# Fitting an antibody Fv to ribosome-binding factor A

A lone phenylalanine stands out among the arginines and glutamates of a largely helical site on ribosome-binding factor A from an unclassified Nitrospirota bacterium. An antibody Fv directed at this site faces both an aromatic patch and a spread of opposing charges. Every complex described here is a computed model, and every outcome is a prediction rather than a measurement.

Target sequence: MDRVADQVREEVADILLRRLADPRVAGVSVTHVTVSRDLKHARVLVSVLGGSESRQAADALAALGRAAGFIRAELGSRLTLRCVPELRFEIDAAVARGDRLMDMIRSVAGGKPAPPDSPDSSS

Starting Fv: VH: QVQLVQSGGEVKKPGASVKVSCKASGYTLTKGALSWVRQAPGQGLEWMGWIRIRYGKTKYAQKVQGRVSMTIDTHTSTANMELRSLRSDDTAVYYCAKDWAGSSYNALYSHFAVWGQGTTVTVSS VL: DVVMTQSPLSLPVTLGQPASISCRSSQSLFHEFLGQVLSWFQQRPGQSPRRLIYKVSNRDSGVPDRFSGSGSGTDFTLKISRVEAEDVGVYYCMQDLQSRYTFGGGTKVEIK

The predicted pose of the binder on its target:
Amino acid sequence: MDRVADQVREEVADILLRRLADPRVAGVSVTHVTVSRDLKHARVLVSVLGGSESRQAADALAALGRAAGFIRAELGSRLTLRCVPELRFEIDAAVARGDRLMDMIRSVAGGKPAPPDSPDSSS
Amino acid sequence: QVQLVQSGGEVKKPGASVKVSCKASGYTLTKGALSWVRQAPGQGLEWMGWIRIRYGKTKYAQKVQGRVSMTIDTHTSTANMELRSLRSDDTAVYYCAKDWAGSSYNALYSHFAVWGQGTTVTVSS
Amino acid sequence: DVVMTQSPLSLPVTLGQPASISCRSSQSLFHEFLGQVLSWFQQRPGQSPRRLIYKVSNRDSGVPDRFSGSGSGTDFTLKISRVEAEDVGVYYCMQDLQSRYTFGGGTKVEIK
Repeated sequence: MDRVADQVREEVADILLRRLADPRVAGVSVTHVTVSRDLKHARVLVSVLGGSESRQAADALAALGRAAGFIRAELGSRLTLRCVPELRFEIDAAVARGDRLMDMIRSVAGGKPAPPDSPDSSS
Repeated sequence: QVQLVQSGGEVKKPGASVKVSCKASGYTLTKGALSWVRQAPGQGLEWMGWIRIRYGKTKYAQKVQGRVSMTIDTHTSTANMELRSLRSDDTAVYYCAKDWAGSSYNALYSHFAVWGQGTTVTVSS
Repeated sequence: DVVMTQSPLSLPVTLGQPASISCRSSQSLFHEFLGQVLSWFQQRPGQSPRRLIYKVSNRDSGVPDRFSGSGSGTDFTLKISRVEAEDVGVYYCMQDLQSRYTFGGGTKVEIK
């Protein structure tokens, strides 16, 4: 279970970084993947430069949604899984909560933007 | 600098097998795909197949399907291509080529960014 | 498989003059998510191939700016604005639309 989720996370992250030509996904990082017990569905949680509630985030999710079938096919060409899970892309709620907290801190303190999460695990 | 260094040339008889190696220098083979391309004397380039490095998934050109095996030893960063049941029309220079050189961000994904020097295989009676 | 047709097969050029090489594919190379997957390679006499251009018009590092690529759909062009002696060799286009790479037949550039 966890091994499949790790494989999906690593390969989807690479596809987003190195294969897709759509500039709307250039600032997207994969943070977490969960896979259903029957291995037919995967939730791919992402963070987006510009913040989780930005226009860039909405555009990125729409672009990922349209590309989901292509990304799944590319995943099949990379992995040795018998059945490649269907992919659903969502904003990572934990990252969205963190962005809100940092925005609140900045509005009180006149502070600086929070450091972004790193998308590249160097794996 | 990323380099692909191939094994030396070989002369083989029809029906034999040949194994050509391709070692990465300045980059550890961990991600992406590595292709093999051959060029018969006086002819153009012919793609033979690729291997996806991480999990070893392969895709072979139809002309060589069933006779070719591609593998990667990630510990030594060495790719190998074995071609079996050699025929005289397998005489060619064999190249390995990598889709991108390491983790360079400026290299948008694209094929055959780095090439080996080539290995001449001659198949003669 | 996608067939790649190059013209001319042989291109004698005077030093300092422009050269233009055509590549035509049997089907559109546009991919909604990958863009246009067309590359150009140079093979100098006695050497391994070298990539010059990827995704139609992007020059690789170290490729002189006298090389430029253009085109869309099924028709693509490699131009050399001023041919130099070191540009002698065979030039190949290549596509990756279906994860099965095919090369054009090559265009031999020679100095007159």

Binder residues carry H: for the heavy chain or L: for the light chain, and target residues have no prefix. Numbering is sequential along each chain.

The starting Fv is the first working design. Its L:His31, L:Phe33 and L:Leu34 gather around Phe70, while salt bridges join H:Arg52 to Glu74, H:Arg54 to Glu10 and L:Asp96 to Arg19.

## H:Arg52→Tyr/L:Phe33→His

This mutant ranks far lower than the start. H:Arg52 originally pairs with Glu74 while lying against the similarly charged Arg78. L:Phe33 rests on Arg66, Ala67 and Phe70 and shares a backbone hydrogen bond with Ala21. Tyrosine removes a charge and histidine offers a more polar ring, but the mutant cannot be placed reliably, so either could be responsible.

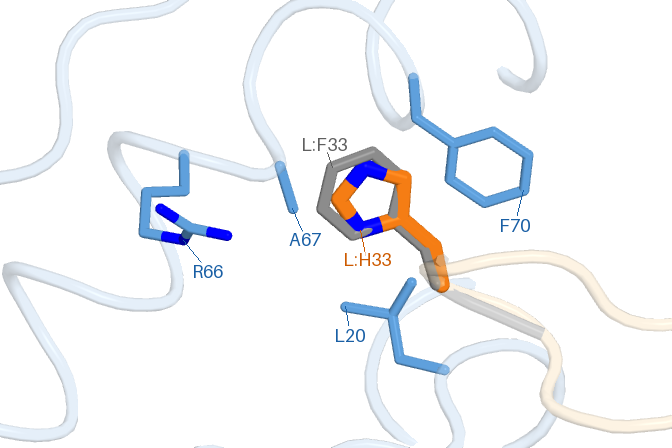
L:Phe33→His near Arg66, Ala67 and Phe70, with the old side chain gray, the new one orange and target residues blue. Only one of the repeated predictions is pictured each time, with dashes for its possible hydrogen bonds; the discussion ignores those that don't recur across predictions.

## H:Ala101→Tyr/L:Phe33→His

The pair gives a poorer predicted binder. H:Ala101 has no lasting contact to lose, and the new contacts are uncertain. Histidine at L:33 recurs here, hinting that the patch around Phe70 prefers a more hydrophobic ring.

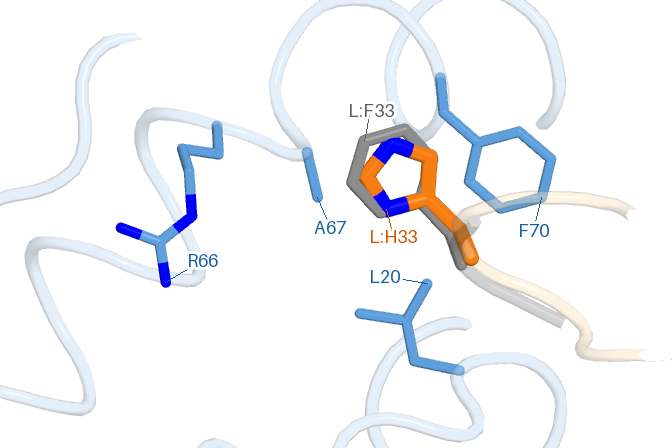
L:Phe33→His beside Leu20, Arg66, Ala67 and Phe70.

## H:Arg52→His/H:Ser103→Val

These mutations are predicted to weaken binding greatly. Histidine is shorter than arginine and mostly neutral, so it probably cannot keep the Glu74 salt bridge. H:Ser103 only grazes Arg18, and without a dependable model of the complex, valine's effect is unknown.

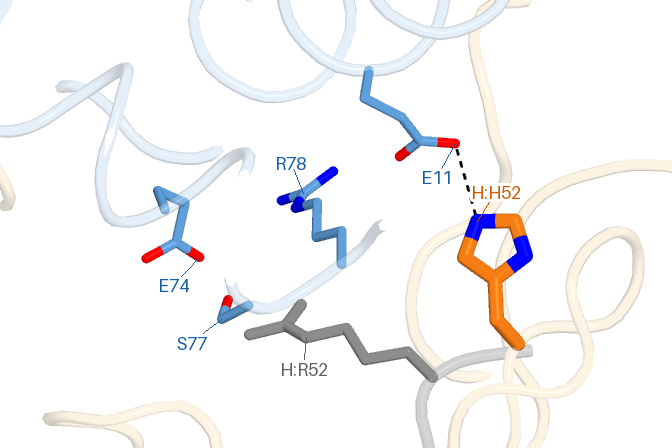
H:Arg52→His among Glu11, Glu74, Ser77 and Arg78.

## H:Ala101→Tyr/L:Leu34→Ile

The modelled interface improves, and this mutant becomes the working design. Where alanine makes no steady contact, H:Tyr101 reaches from CDR-H3 to Asp14, Arg18 and Ser121. L:Ile34 keeps leucine's contacts with Arg19 and Phe70, and the Fv shifts on the target. The added aromatic surface plausibly helps, although the same tyrosine is not enough alongside L:His33.

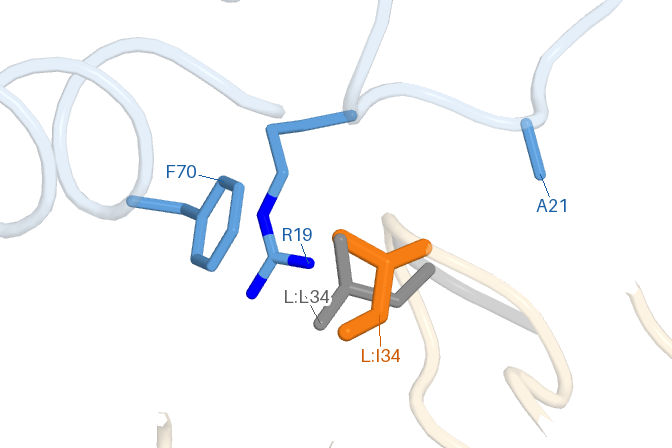
L:Leu34→Ile next to Arg19, Ala21 and Phe70.

## H:Lys31→Arg/H:Asp99→Met

This combination ranks worse. H:Arg31 lies against Glu10, whereas lysine only brushes Ser121, and neither residue at H:99 holds the target. As the Fv moves, H:Trp100 meets Arg18 and H:Tyr105 meets Ala26, but H:Tyr101 leaves Asp14. That loss, or an effect of methionine on loop shape, may outweigh the gains.

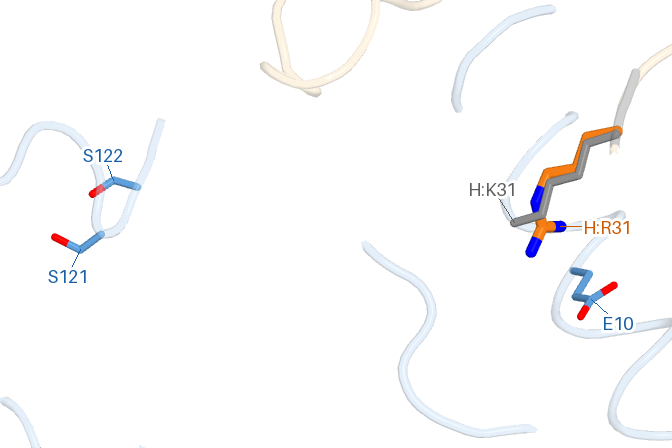
H:Lys31→Arg with Glu10, Ser121 and Ser122.

## H:Tyr101→Leu/H:Gly102→Arg/L:Lys55→Glu

The triple mutant is a much poorer predicted binder. It gives up the ring that covers Asp14 and Arg18, and it puts a bulky cation in place of a glycine that skims Ser121. L:Lys55 has no regular target partner. Lost packing and repulsion from Arg18 are both possible, but no trustworthy arrangement emerges to distinguish them.

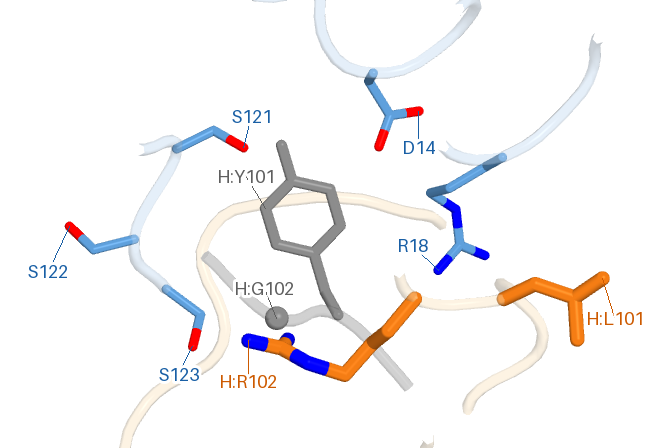
H:Tyr101→Leu/H:Gly102→Arg laid onto the earlier design's pose, near Asp14, Arg18 and Ser121.

## H:Gly102→Ala/L:Phe33→Tyr/L:Ser99→Leu

The modelled interface deteriorates. L:Tyr33 retains the contacts with Ala21, Ala67 and Phe70, but hydrogen-bonds to the Arg66 backbone instead of packing against that residue. H:Ala102 loses a faint contact with Ser121, and L:Leu99 only brushes Arg19, Glu74 and Ser77.

In the shifted complex, H:Arg52 no longer rests on Arg78, H:Arg54 pairs with Asp6, and L:Asp96 and L:Leu97 gain backbone hydrogen bonds to Arg19. These contacts do not readily explain the decline.

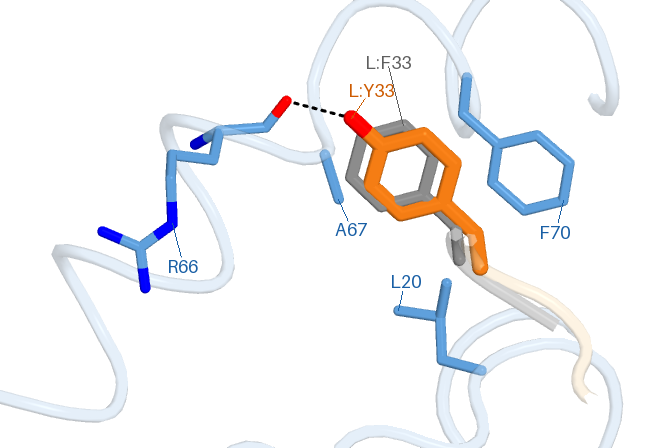
L:Phe33→Tyr beside Arg66, Ala67 and Phe70.

## H:Arg52→Thr/H:Tyr101→Thr/H:Tyr105→Leu

This mutant ranks far worse. Each mutation shrinks a side chain that leans on the target: H:Arg52 on Arg78, H:Tyr101 on Asp14, Arg18 and Ser121, and H:Tyr105 on Ser118. The combined loss of surface is a likely cause, though the new geometry remains unresolved.

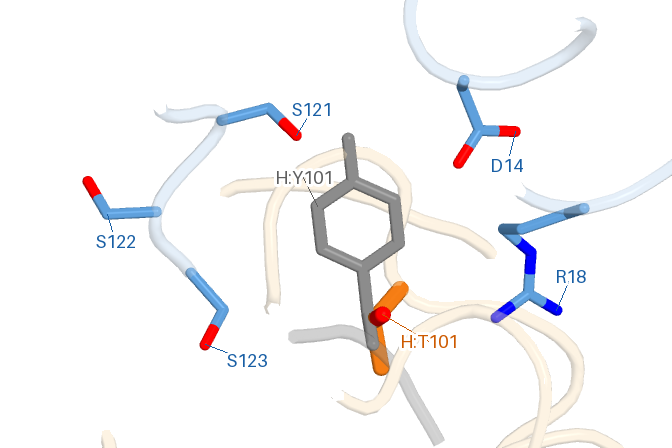
H:Tyr101→Thr superimposed on the earlier design's pose, with Asp14, Arg18 and Ser121.

## L:Gly35→Ile/L:Asp96→Asn

Predicted binding weakens sharply. Asparagine lacks the charge with which L:Asp96 pairs with Arg19, and isoleucine adds branched bulk where glycine just reaches Ala21. Either could disturb the light chain's fit, but the mutant's position on the target is too uncertain to tell.

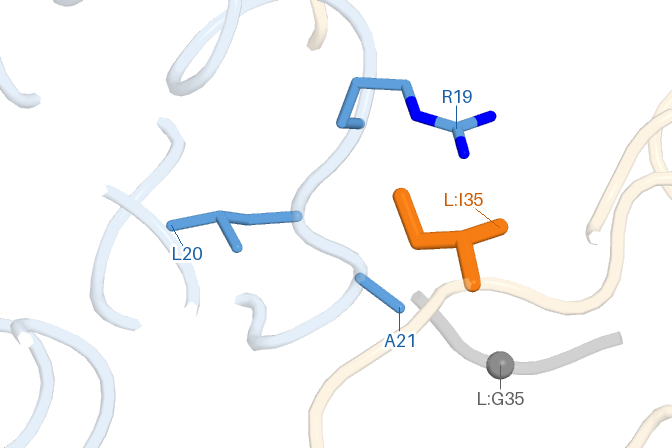
L:Gly35→Ile laid onto the earlier design's pose, beside Arg19, Leu20 and Ala21.

## H:Ala33→Tyr/H:Arg52→Tyr/L:Ser99→Lys

The result is a better predicted binder, and all three mutations enter the working design. H:Tyr33 hydrogen-bonds to Ser77, which alanine does not engage. H:Tyr52 stays against Arg78 without arginine's like charge, and it both contacts and hydrogen-bonds to Glu11. H:Tyr55 also gains a hydrogen bond to Glu11.

L:Lys99 brings a positive charge near Arg19, a possible cost that the new bonds may offset. Since H:Tyr52 also appears in the first mutant, its value seems to depend on the mutations that accompany it.

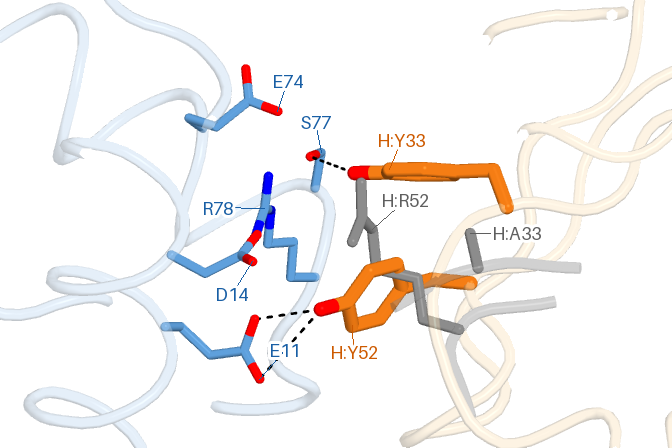
H:Ala33→Tyr/H:Arg52→Tyr among Glu11, Glu74, Ser77 and Arg78.

## H:Tyr52→Arg/H:Tyr105→Asp/H:Leu108→Val

This set ranks lower. The restored H:Arg52 forms a salt bridge with Glu11 but again sits close to Arg78. H:Asp105 loses tyrosine's light touch on Leu17, and the shorter H:Val108 scarcely reaches Arg18, on which leucine rests. H:Trp50 also leaves Ser77, while L:Lys99 pairs with Glu74. The new salt bridges apparently do not compensate for the repulsion and reduced packing.

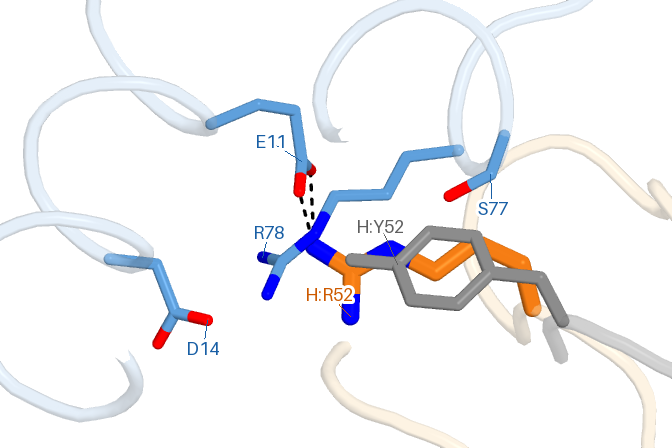
H:Tyr52→Arg with Glu11, Asp14, Ser77 and Arg78.

## H:Tyr55→Pro/H:Gly102→Lys

The two mutations are predicted to weaken binding. H:Pro55 contacts Leu79 and Thr80 but gives up tyrosine's hold on Gln7 and Glu11. H:Lys102 loses glycine's backbone hydrogen bond to Arg18. Although L:Lys99 gains a salt bridge with Glu74, H:Tyr33 and H:Trp50 release Ser77, and H:Tyr101 loses its hydrogen bond to Asp14. Such scattered losses suggest altered loop shapes.

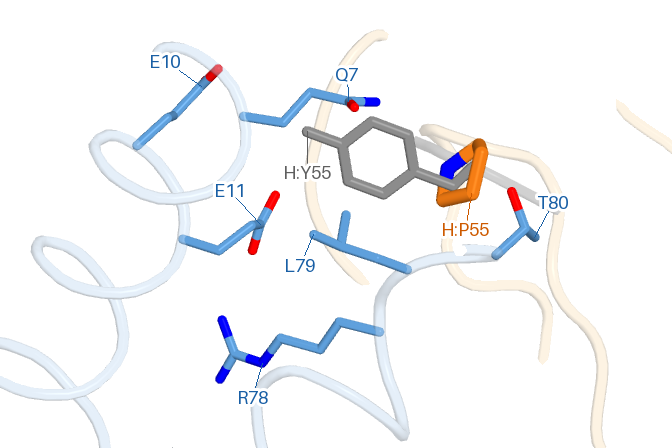
H:Tyr55→Pro near Gln7, Glu11, Leu79 and Thr80.

## H:Ala107→Pro/H:Leu108→Arg

The mutant ranks about the same, and the working design stands. Where alanine only grazes Arg18, H:Pro107 makes a backbone hydrogen bond to it and lies against Leu17. H:Arg108 trades leucine's packing against Arg18 for a hydrogen bond to the Leu20 backbone. Gains and losses appear to balance.

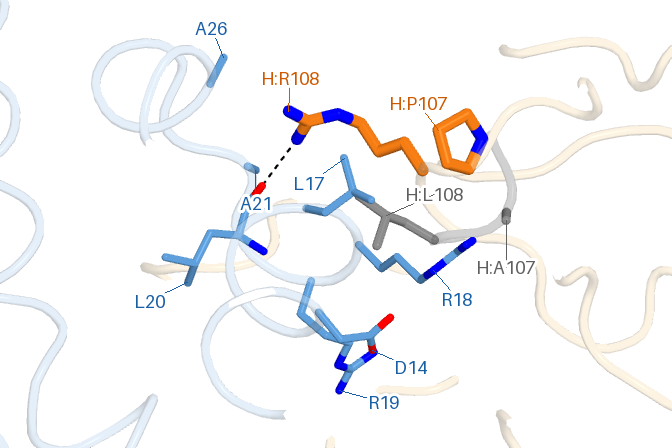
H:Ala107→Pro/H:Leu108→Arg beside Leu17, Arg18 and Leu20.

## H:Arg54→Leu/L:Phe33→Gly

The modelled interface deteriorates severely. H:Leu54 cannot keep arginine's salt bridges with Glu10 and Glu11. L:Gly33 retains only a trace of contact with Ala67, losing Ala21, Arg66 and Phe70, and L:Ile34 leaves Arg19. New contacts from H:Tyr33 to Glu74, H:Leu108 to Ala21 and L:Glu32 to Arg66 seem inadequate replacements. Both mutations probably matter, but their shares cannot be separated.

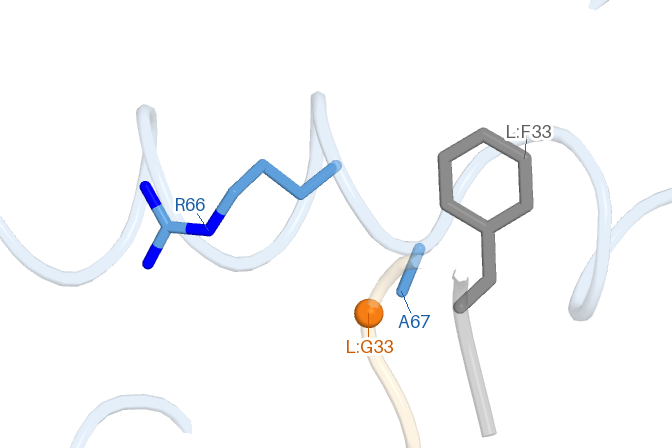
L:Phe33→Gly near Arg66 and Ala67, with the old binder laid onto the new pose.

## H:Ala107→Met/H:Leu108→Asn/L:Lys99→Tyr

Predicted binding is essentially unchanged, so these mutations are not kept. L:Tyr99 removes the like charge near Arg19 and both packs against and hydrogen-bonds to Arg19 and Glu74. H:Met107, like alanine, merely brushes Arg18, while H:Asn108 loses leucine's firmer contact there, perhaps cancelling any benefit.

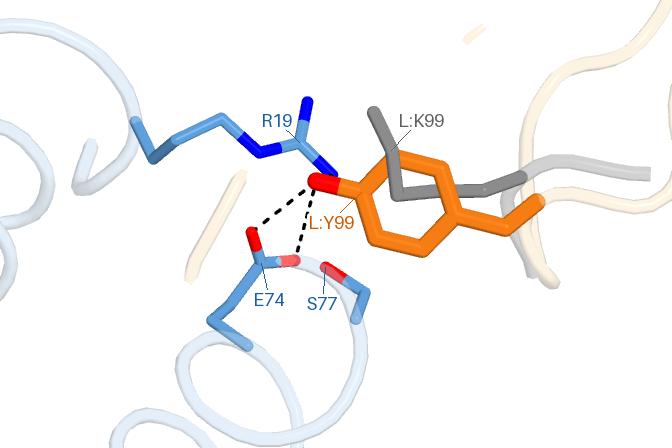
L:Lys99→Tyr among Arg19, Glu74 and Ser77.

## H:Lys31→Arg/L:His31→Asn

This mutant ranks higher and becomes the working design. Unlike the lysine it replaces, H:Arg31 just reaches Glu10 and Asp14. L:Asn31 touches Phe70 less than histidine does, and L:Lys99 gains a salt bridge with Glu74. Better charge matching may contribute, but H:Arg31 and that bridge each occur in poorer mutants too, so the contacts offer only a partial explanation.

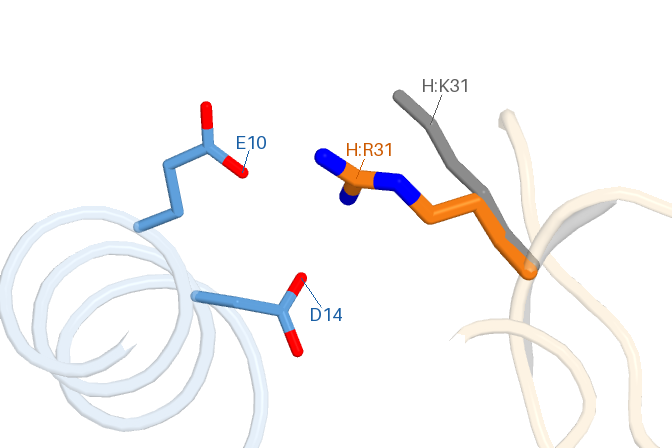
H:Lys31→Arg beside Glu10 and Asp14.

## The resulting Fv

The best design overall carries H:Lys31→Arg/H:Ala33→Tyr/H:Arg52→Tyr/H:Ala101→Tyr and L:His31→Asn/L:Leu34→Ile/L:Ser99→Lys. It ranks far higher than the start, and its interface is predicted with confidence.

Final Fv: VH: QVQLVQSGGEVKKPGASVKVSCKASGYTLTRGYLSWVRQAPGQGLEWMGWIYIRYGKTKYAQKVQGRVSMTIDTHTSTANMELRSLRSDDTAVYYCAKDWYGSSYNALYSHFAVWGQGTTVTVSS VL: DVVMTQSPLSLPVTLGQPASISCRSSQSLFNEFIGQVLSWFQQRPGQSPRRLIYKVSNRDSGVPDRFSGSGSGTDFTLKISRVEAEDVGVYYCMQDLQKRYTFGGGTKVEIK

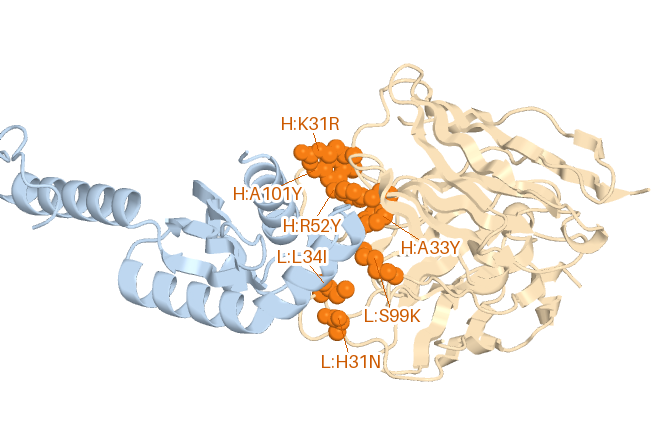
The whole final complex, with the target pale blue, the binder pale orange and side chains that differ from the start as orange spheres.

## What the target asks of a binder

Because every mutant combines changes, preferences at single positions remain inferences. Around Phe70, the predictions favor hydrophobic side chains: L:Phe33 spanning Arg66, Ala67 and Phe70, with L:Ile34 against Arg19 and Phe70.

On the polar surface they favor tyrosines, which combine broad packing with hydrogen bonding and add no charge. H:Tyr52 and H:Tyr55 engage Glu11, H:Tyr33 joins H:Trp50 at Ser77, H:Tyr101 covers Asp14 and Arg18, and H:Tyr109 meets Arg19. Charged residues complete the fit, with H:Arg54 at Glu10 and Glu11, L:Glu32 at Arg66, L:Lys99 at Glu74, and H:Lys57 at the backbone of Gly76 and Leu79.

Positions H:107, H:108 and L:99 tolerate some variety. The predictions argue against replacing L:Phe33, shrinking H:Tyr101, placing histidine or threonine at H:52 or proline at H:55, neutralizing H:Arg54 or L:Asp96, and adding side chains at H:Gly102 or L:Gly35.